Student: A tryptophan on a helix stands out at this site on a DUF1851 domain-containing protein from Micrococcales. The target sequence is: MIGSAQWIEHRRGDGELLGWMAPEGDGFVVIDLLGRTRSDEVDWLTAEETLEEIGLGFLADPFELRLSDGRWLPVRIAELSPESIRVTRDDWGAADIEEREFSLPFPIPEVLRPKLN

The starting binder, a nanobody numbered sequentially, is: QVQLVESGGGSVQAGGSLRLSCAASGTTDSIRALGWFRQAPGKEREGVAALIRRYDYTYYADSVKGRFTVSLDNAKNTVYLQMNSLKPEDTALYYCAARTGGGRNPLSGEDAAYWGQGTQVTVSA

Folding the sequences together gives this model.
């Protein structure tokens, strides 16, 4: 759940949100914009640097969404907020389904994953 | 450069309260964390309470959790330490410290760039 009083927003110099630093022990774990844990416990500088290094470029990567029939549909991230992850088809209509977009919970569910191809 | 000046120390009976102030001046925009440390006679200096300025995120030594509160007034460049339920064990010279770099837990003091002269707190039984 994003919006816990414990998650601290980290923004780039231009004000763009890069993700969160979630308190753990004396330090923080890094949470990216999809809500994925990207580090073990690290100090606050390392957490900031990790978010800066990750950046936002991964949001343009291709992803796959698992359909109810078990197939993995190519998708791309269209919109992202602490409330939901919206994706659009990236299969050029190959799958015989009508939906063009899908609304998914935040953080990223297991049915949504990066496409390695 | 940054200068730090502590004030608000004094003598108080056990169970009492004190509020310390640390006014920062100079190139204060460079400060990333501010903290309070203390040193009793014959003991090592120890971190008490600190905050990361950008996030207003606070750290406390276990011995003071629930009793002390650190806060920052950015407009005045002043960090405060509200000390409640004081105990004789809290008797020490209290220092303010500032870091201009990020990274480590501010309670360590290891990366503090600037230190104040200290203000005495004495808690009688």
């Amino acid at each position: 759940m994003i919006g816990s009083a414990q998650w601290i927003e980290h923004r780039r110099g231009d004000g763009e949100l890069l993700g969160w630093m979630a308190p753990e022990g004396d330090g923080f774990v890094v949470i990216d914009l999809l809500g994925r844990t990207r580090s073990d416990e690290v100090d606050w500088l390392t957490a900031e640097e990790t978010l800066e290094e990750i950046g936002l470029g991964f949001l343009a990567d291709p992803f796959e969404l698992r359909l109810s029939d078990g197939r993995w549909l190519p998708v791309r991230i269209a919109e992202l907020s602490p409330e939901s992850i919206r994706v659009t088809r990236d299969d050029w209509g190959a799958a015989d389904i009508e939906e063009r977009e899908f609304s998914l919970p935040f953080p990223i569910p297991e049915v949504l994953r990066p496409k390695l191809n | 450069q940054v200068q730090l000046v502590e004030s608000g120390g004094g003598s108080v009976q056990a169970g009492g309260s004190l509020r310390l102030s640390c006014a920062a001046s100079g190139t204060t925009d460079s400060i990333r964390a501010l903290g309070w440390f203390r040193q009793a006679p014959g003991k090592e200096r120890e971190g008490v309470a600190a905050l990361i300025r950008r996030y207003d995120y606070t750290y406390y030594a276990d011995s003071v959790k629930g009793r002390f509160t650190v806060s920052l007034d950015n407009a005045k460049n002043t960090v405060y330490l509200q000390m409640n339920s004081l105990k004789p064990e809290d008797t020490a010279l209290y220092y303010c410290a500032a870091r201009t770099g990020g990274g480590r837990n501010p309670l360590s003091g290891e990366d503090a760039a600037y230190w104040g002269q200290g203000t005495q707190v004495t808690v009688s039984a």

Tutor: That is the target's Trp44, which the nanobody meets with all three CDR loops. Every structure and outcome here comes from a prediction, and real binding may differ.

Student: In the binder, Ile52 rests against the target's Phe28 and Trp44, and Asn105 grazes its Asp26. Does Ile52His/Asn105Leu leave predicted binding unchanged?

Tutor: No, it goes down, so the starting design remains the parent. The variant cannot be placed reliably. Polar histidine may suit that aromatic patch poorly, but either mutation could be responsible.

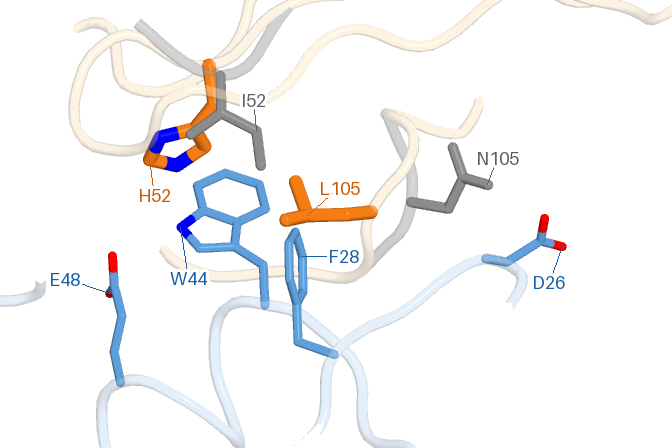
Ile52His/Asn105Leu overlaid on the parent's pose near target Asp26, Phe28 and Trp44, with old side chains gray, new ones orange and target residues blue. Only one of the repeated predictions is pictured each time, with dashes for its possible hydrogen bonds; a bond that most other predictions lack is treated as absent in the text.

Student: Is Ile52Val/Gly102Arg predicted to gain affinity? Besides that isoleucine, it replaces a CDR3 glycine that brushes the target's Trp44 and Leu45.

Tutor: No, predicted affinity falls sharply, and no dependable pose emerges. Valine could leave a gap, or arginine could crowd the helix.

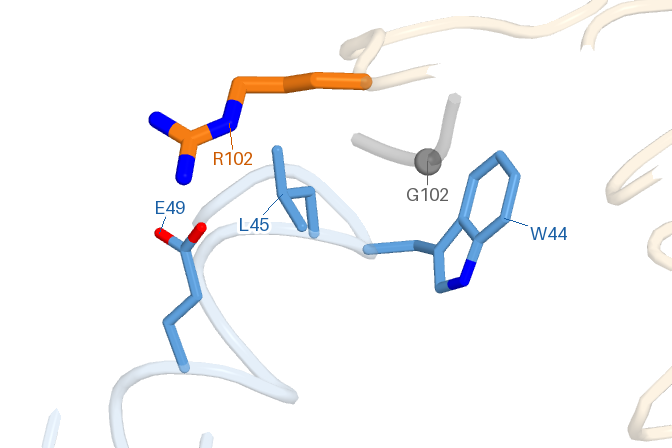
Gly102Arg overlaid on the parent's pose near target Trp44, Leu45 and Glu49.

Student: Binder Tyr57 lies against the target's Ile8 and Pro23. Is the nanobody expected to bind worse after Tyr57Ile?

Tutor: Yes, much worse, with its position uncertain. Isoleucine is hydrophobic too, so the tyrosine's reach and flat ring probably matter.

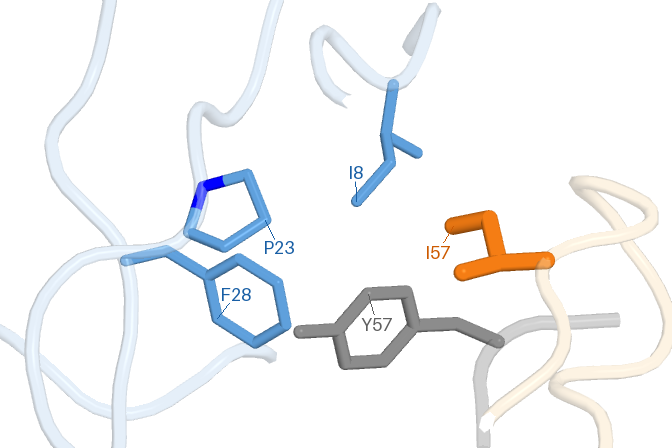
Tyr57Ile beside target Ile8, Pro23 and Phe28.

Student: Binder Arg54 hydrogen-bonds to the backbone of the target's Arg11. Does Arg54Met leave modelled binding as it is?

Tutor: No, it drops steeply, and the pose is in doubt. Methionine is long and flexible but has neither a hydrogen-bond donor nor a positive charge, which may matter near the target's Glu48.

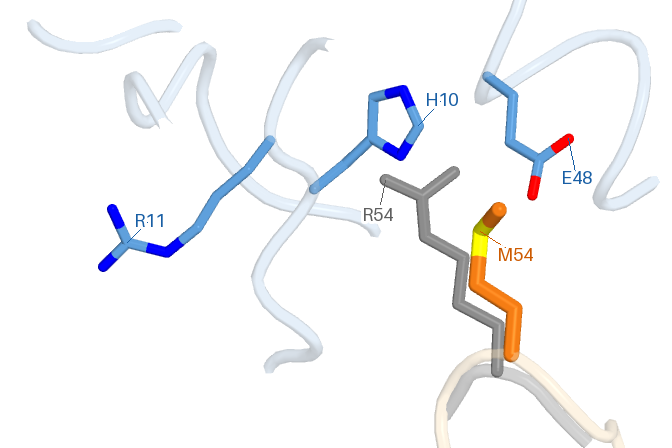
Arg54Met beside target His10, Arg11 and Glu48.

Student: Does Gly102Leu, at the glycine skimming the target's Trp44 and Leu45, raise predicted affinity?

Tutor: No, it lowers it greatly, leaving no trustworthy pose. Despite the hydrophobic neighbors, there may be no room, or the loop may need glycine's backbone freedom.

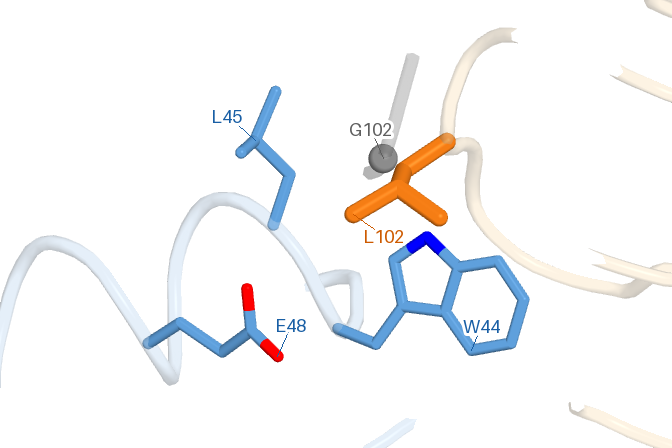
Gly102Leu beside target Trp44, Leu45 and Glu48.

Student: Binder Tyr55 touches the target's Ile8 and Met21 and hydrogen-bonds to its His10 and Glu48. Binder Gly103 forms a backbone-to-backbone hydrogen bond with Trp44. Is Tyr55Phe/Gly103Arg a worse binder than the parent in the prediction?

Tutor: Yes, far worse, and its placement is unreliable. Phenylalanine lacks the hydrogen-bonding hydroxyl, while arginine adds bulk where the backbones meet. Either could explain it.

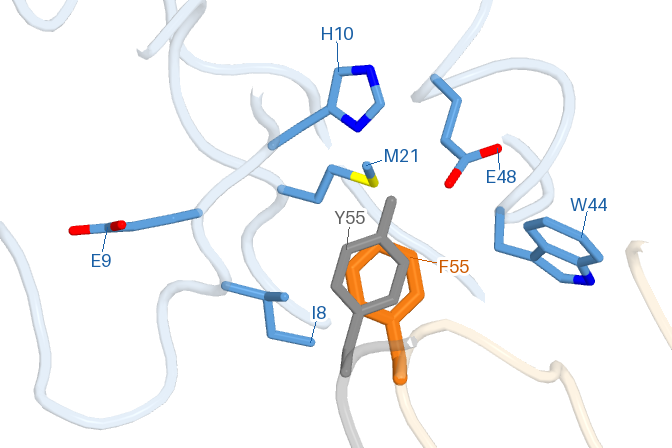
Tyr55Phe among target Ile8, His10, Met21 and Glu48.

Student: Is computed binding unchanged by Gly103Phe, at that same glycine bonded to the target's Trp44?

Tutor: No, it falls a long way, with no clear pose. A large ring probably cannot fit while the two backbones stay close enough to bond.

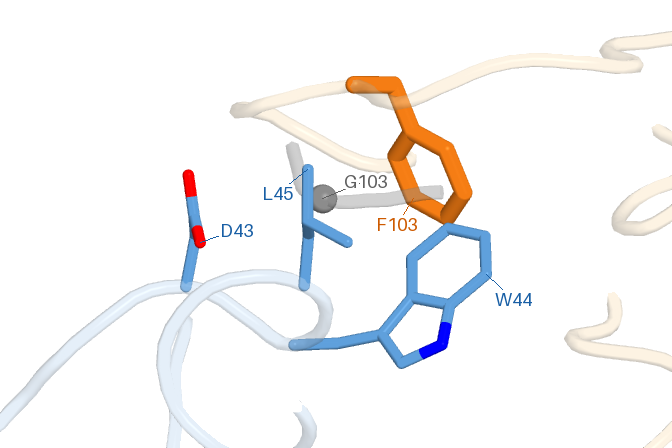
Gly103Phe overlaid on the parent's pose near target Asp43, Trp44 and Leu45.

Student: Is Tyr59Asp/Gly103Ala a predicted gain in affinity? It changes that glycine along with a binder tyrosine that only grazes the target's Phe28.

Tutor: Yes, a large one, and this variant becomes the parent. Ala103 keeps the backbone bond and also nestles against Trp44, while Asp59 makes no lasting contact. Binder Arg32 gives up its salt bridge to the target's Glu48 and leans on Leu45. Binder Arg54 now pairs with Glu48, and Arg104 gains a hydrogen bond to the target's Asp26 backbone. A methyl group may fill a space too small for a ring, though neither mutation can be credited alone.

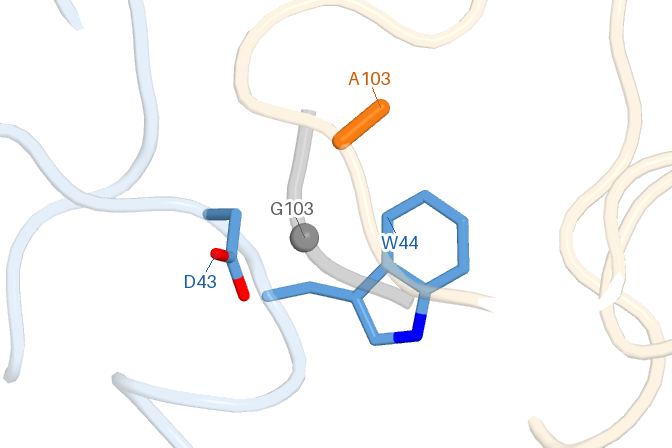
Gly103Ala beside target Asp43 and Trp44, with the old binder overlaid on the new pose.

Student: Binder Tyr55 now contacts the target's Ile8, Glu9, His10, Met21 and Glu48, keeping its hydrogen bonds, and Tyr57 covers Ile8, Pro23 and Phe28. Is Tyr55Leu/Tyr57Gln expected to bind worse than this parent?

Tutor: Yes, by a wide margin, and it has no convincing pose. Losing both rings plausibly strips away much of the packing against the target's strands.

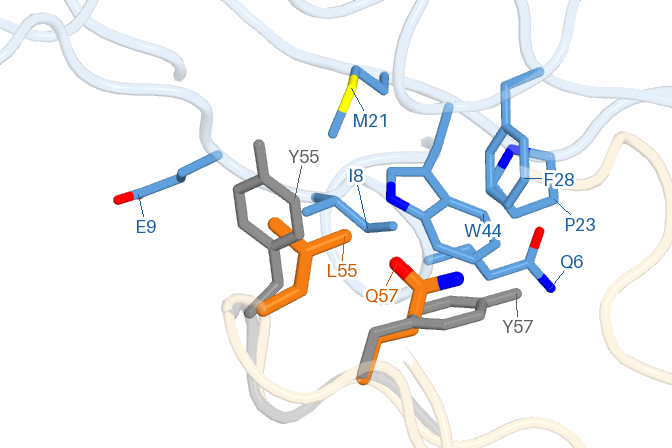
Tyr55Leu/Tyr57Gln overlaid on the parent's pose near target Ile8, Met21, Pro23 and Phe28.

Student: Does Tyr57Val/Pro106Ala leave predicted binding intact? That tyrosine covers the target's Ile8, Pro23 and Phe28, and the proline sits against its Phe28 and Trp44.

Tutor: No, it declines heavily, and the arrangement is uncertain. Both replacements offer less hydrophobic surface, and alanine may also loosen CDR3. Their shares cannot be separated.

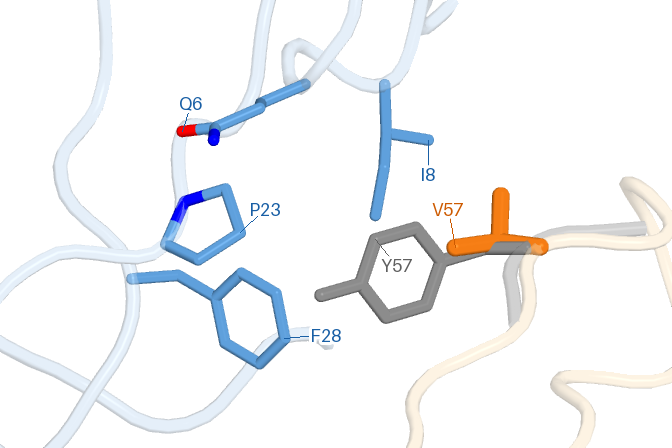
Tyr57Val overlaid on the parent's pose near target Ile8, Pro23 and Phe28.

Student: Binder Arg54 forms a salt bridge with the target's Glu48. Does Arg54Lys improve modelled affinity?

Tutor: Yes, it does, so the lysine joins Asp59 and Ala103 in the parent. Lys54 keeps the salt bridge, while binder Tyr55 stops pressing against the target's His10 but still hydrogen-bonds to it. Together with the methionine result, this suggests that positive charge matters here. The contacts do not explain lysine's edge over arginine.

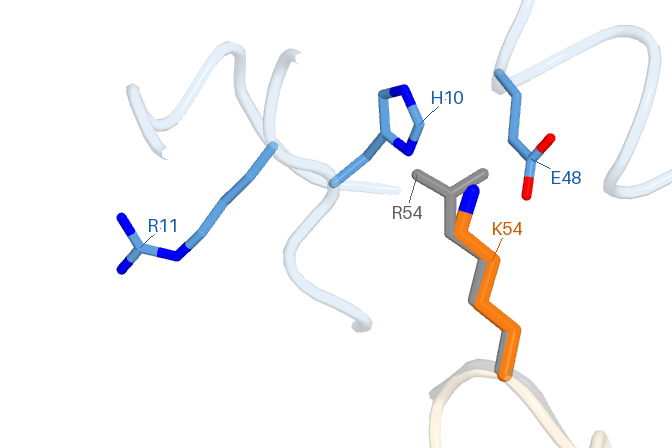
Arg54Lys beside target His10, Arg11 and Glu48.

Student: Binder Arg99 lightly touches the target's Trp44, and Gly102 skims its Asp43, Trp44 and Leu45. Is predicted binding worse after Arg99Lys/Gly102Asp?

Tutor: Yes, much worse, without a reliable pose. Aspartate may be repelled by Asp43, but arginine and leucine also fare badly at 102, so any side chain may be unwelcome. Lys99 could contribute too.

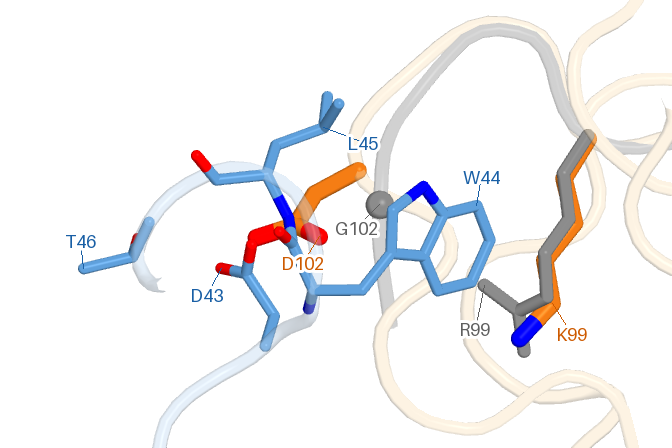
Arg99Lys/Gly102Asp overlaid on the parent's pose near target Asp43, Trp44 and Leu45.

Student: Binder Arg104 lies along the target's Asp26, Val42 and Asp43, forms a salt bridge with Asp26, and hydrogen-bonds to the backbones of Asp26 and Glu41. Is binding expected to stay the same with Arg104Tyr?

Tutor: No, it should drop sharply, and the variant cannot be positioned with confidence. Tyrosine presumably cannot replace a charged group that donates several hydrogen bonds between these acidic loops.

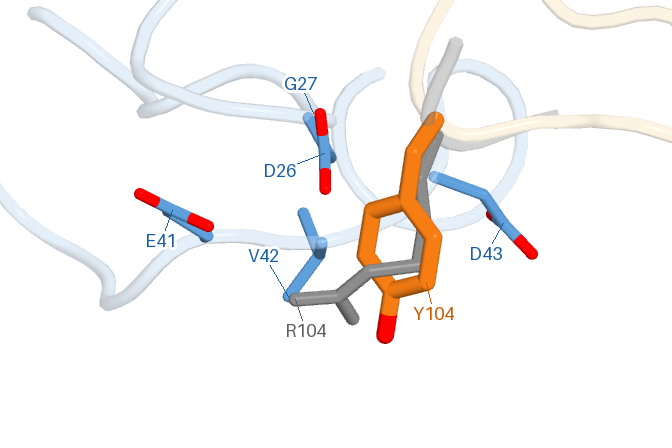
Arg104Tyr among target Asp26, Glu41, Val42 and Asp43.

Student: Binder Arg32 leans on the target's Leu45, and Tyr57 still covers its Ile8, Pro23 and Phe28. Does Arg32Ile/Tyr57Asn bring a predicted affinity gain?

Tutor: No, it brings a large loss and a doubtful pose. Small, polar asparagine seems ill suited to that hydrophobic patch, in line with the other replacements at 57. The effect of Ile32 alone is unknown.

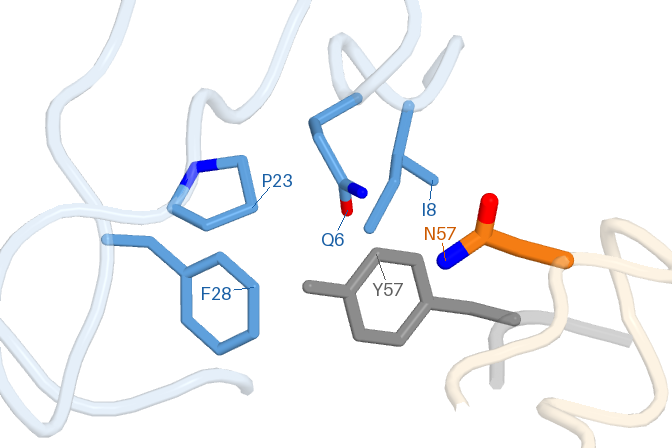
Tyr57Asn beside target Ile8, Pro23 and Phe28.

Student: Binder Ile52 rests on the target's Trp44. Is Ile52Val by itself predicted to bind worse than the parent?

Tutor: Yes, far worse, with no settled pose. Valine is only one carbon smaller, which suggests that a snug fit against the tryptophan matters.

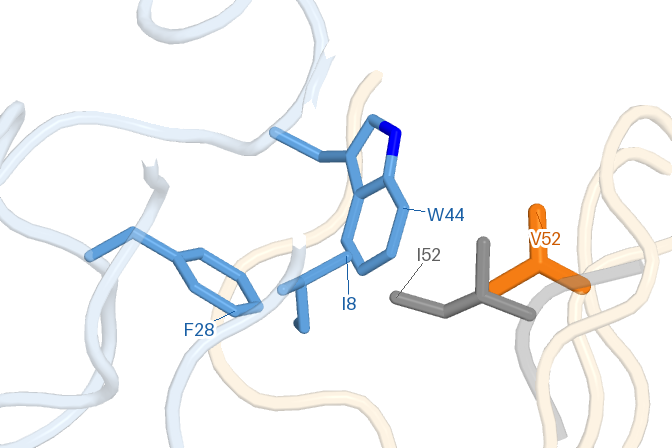
Ile52Val beside target Ile8, Phe28 and Trp44.

Student: Which design comes out best overall?

Tutor: The one carrying Arg54Lys/Tyr59Asp/Gly103Ala. It is predicted to bind far better than the start, although its modelled interface is only moderately certain. Its sequence is: QVQLVESGGGSVQAGGSLRLSCAASGTTDSIRALGWFRQAPGKEREGVAALIRKYDYTDYADSVKGRFTVSLDNAKNTVYLQMNSLKPEDTALYYCAARTGGARNPLSGEDAAYWGQGTQVTVSA

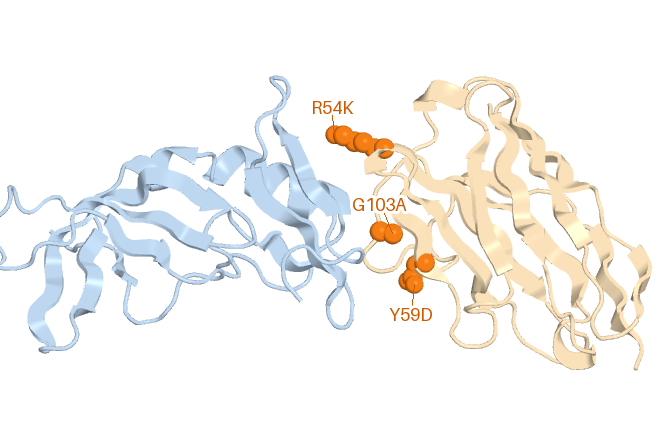
The whole final complex, with the target pale blue, the binder pale orange and side chains that differ from the start as orange spheres.

Student: What does this target want from a binder?

Tutor: The predictions favor a close, nonpolar fit around the target's Trp44, supplied by binder Ala33, Ile52, Ala103 and Pro106, with a backbone hydrogen bond from 103. They favor tyrosines at binder positions 55 and 57, the first bonding to the target's His10 and Glu48, the second covering its Ile8, Pro23 and Phe28. They also favor positive charges facing the target's acidic residues: lysine at 54 for Glu48, and arginine at 104 for Asp26.

They argue against shortening Ile52, replacing Gly102, putting bulk at 103, or removing the charge at 54 or 104. Both tyrosines are best kept, though the evidence for Tyr55, like that for Pro106, comes only from paired mutations.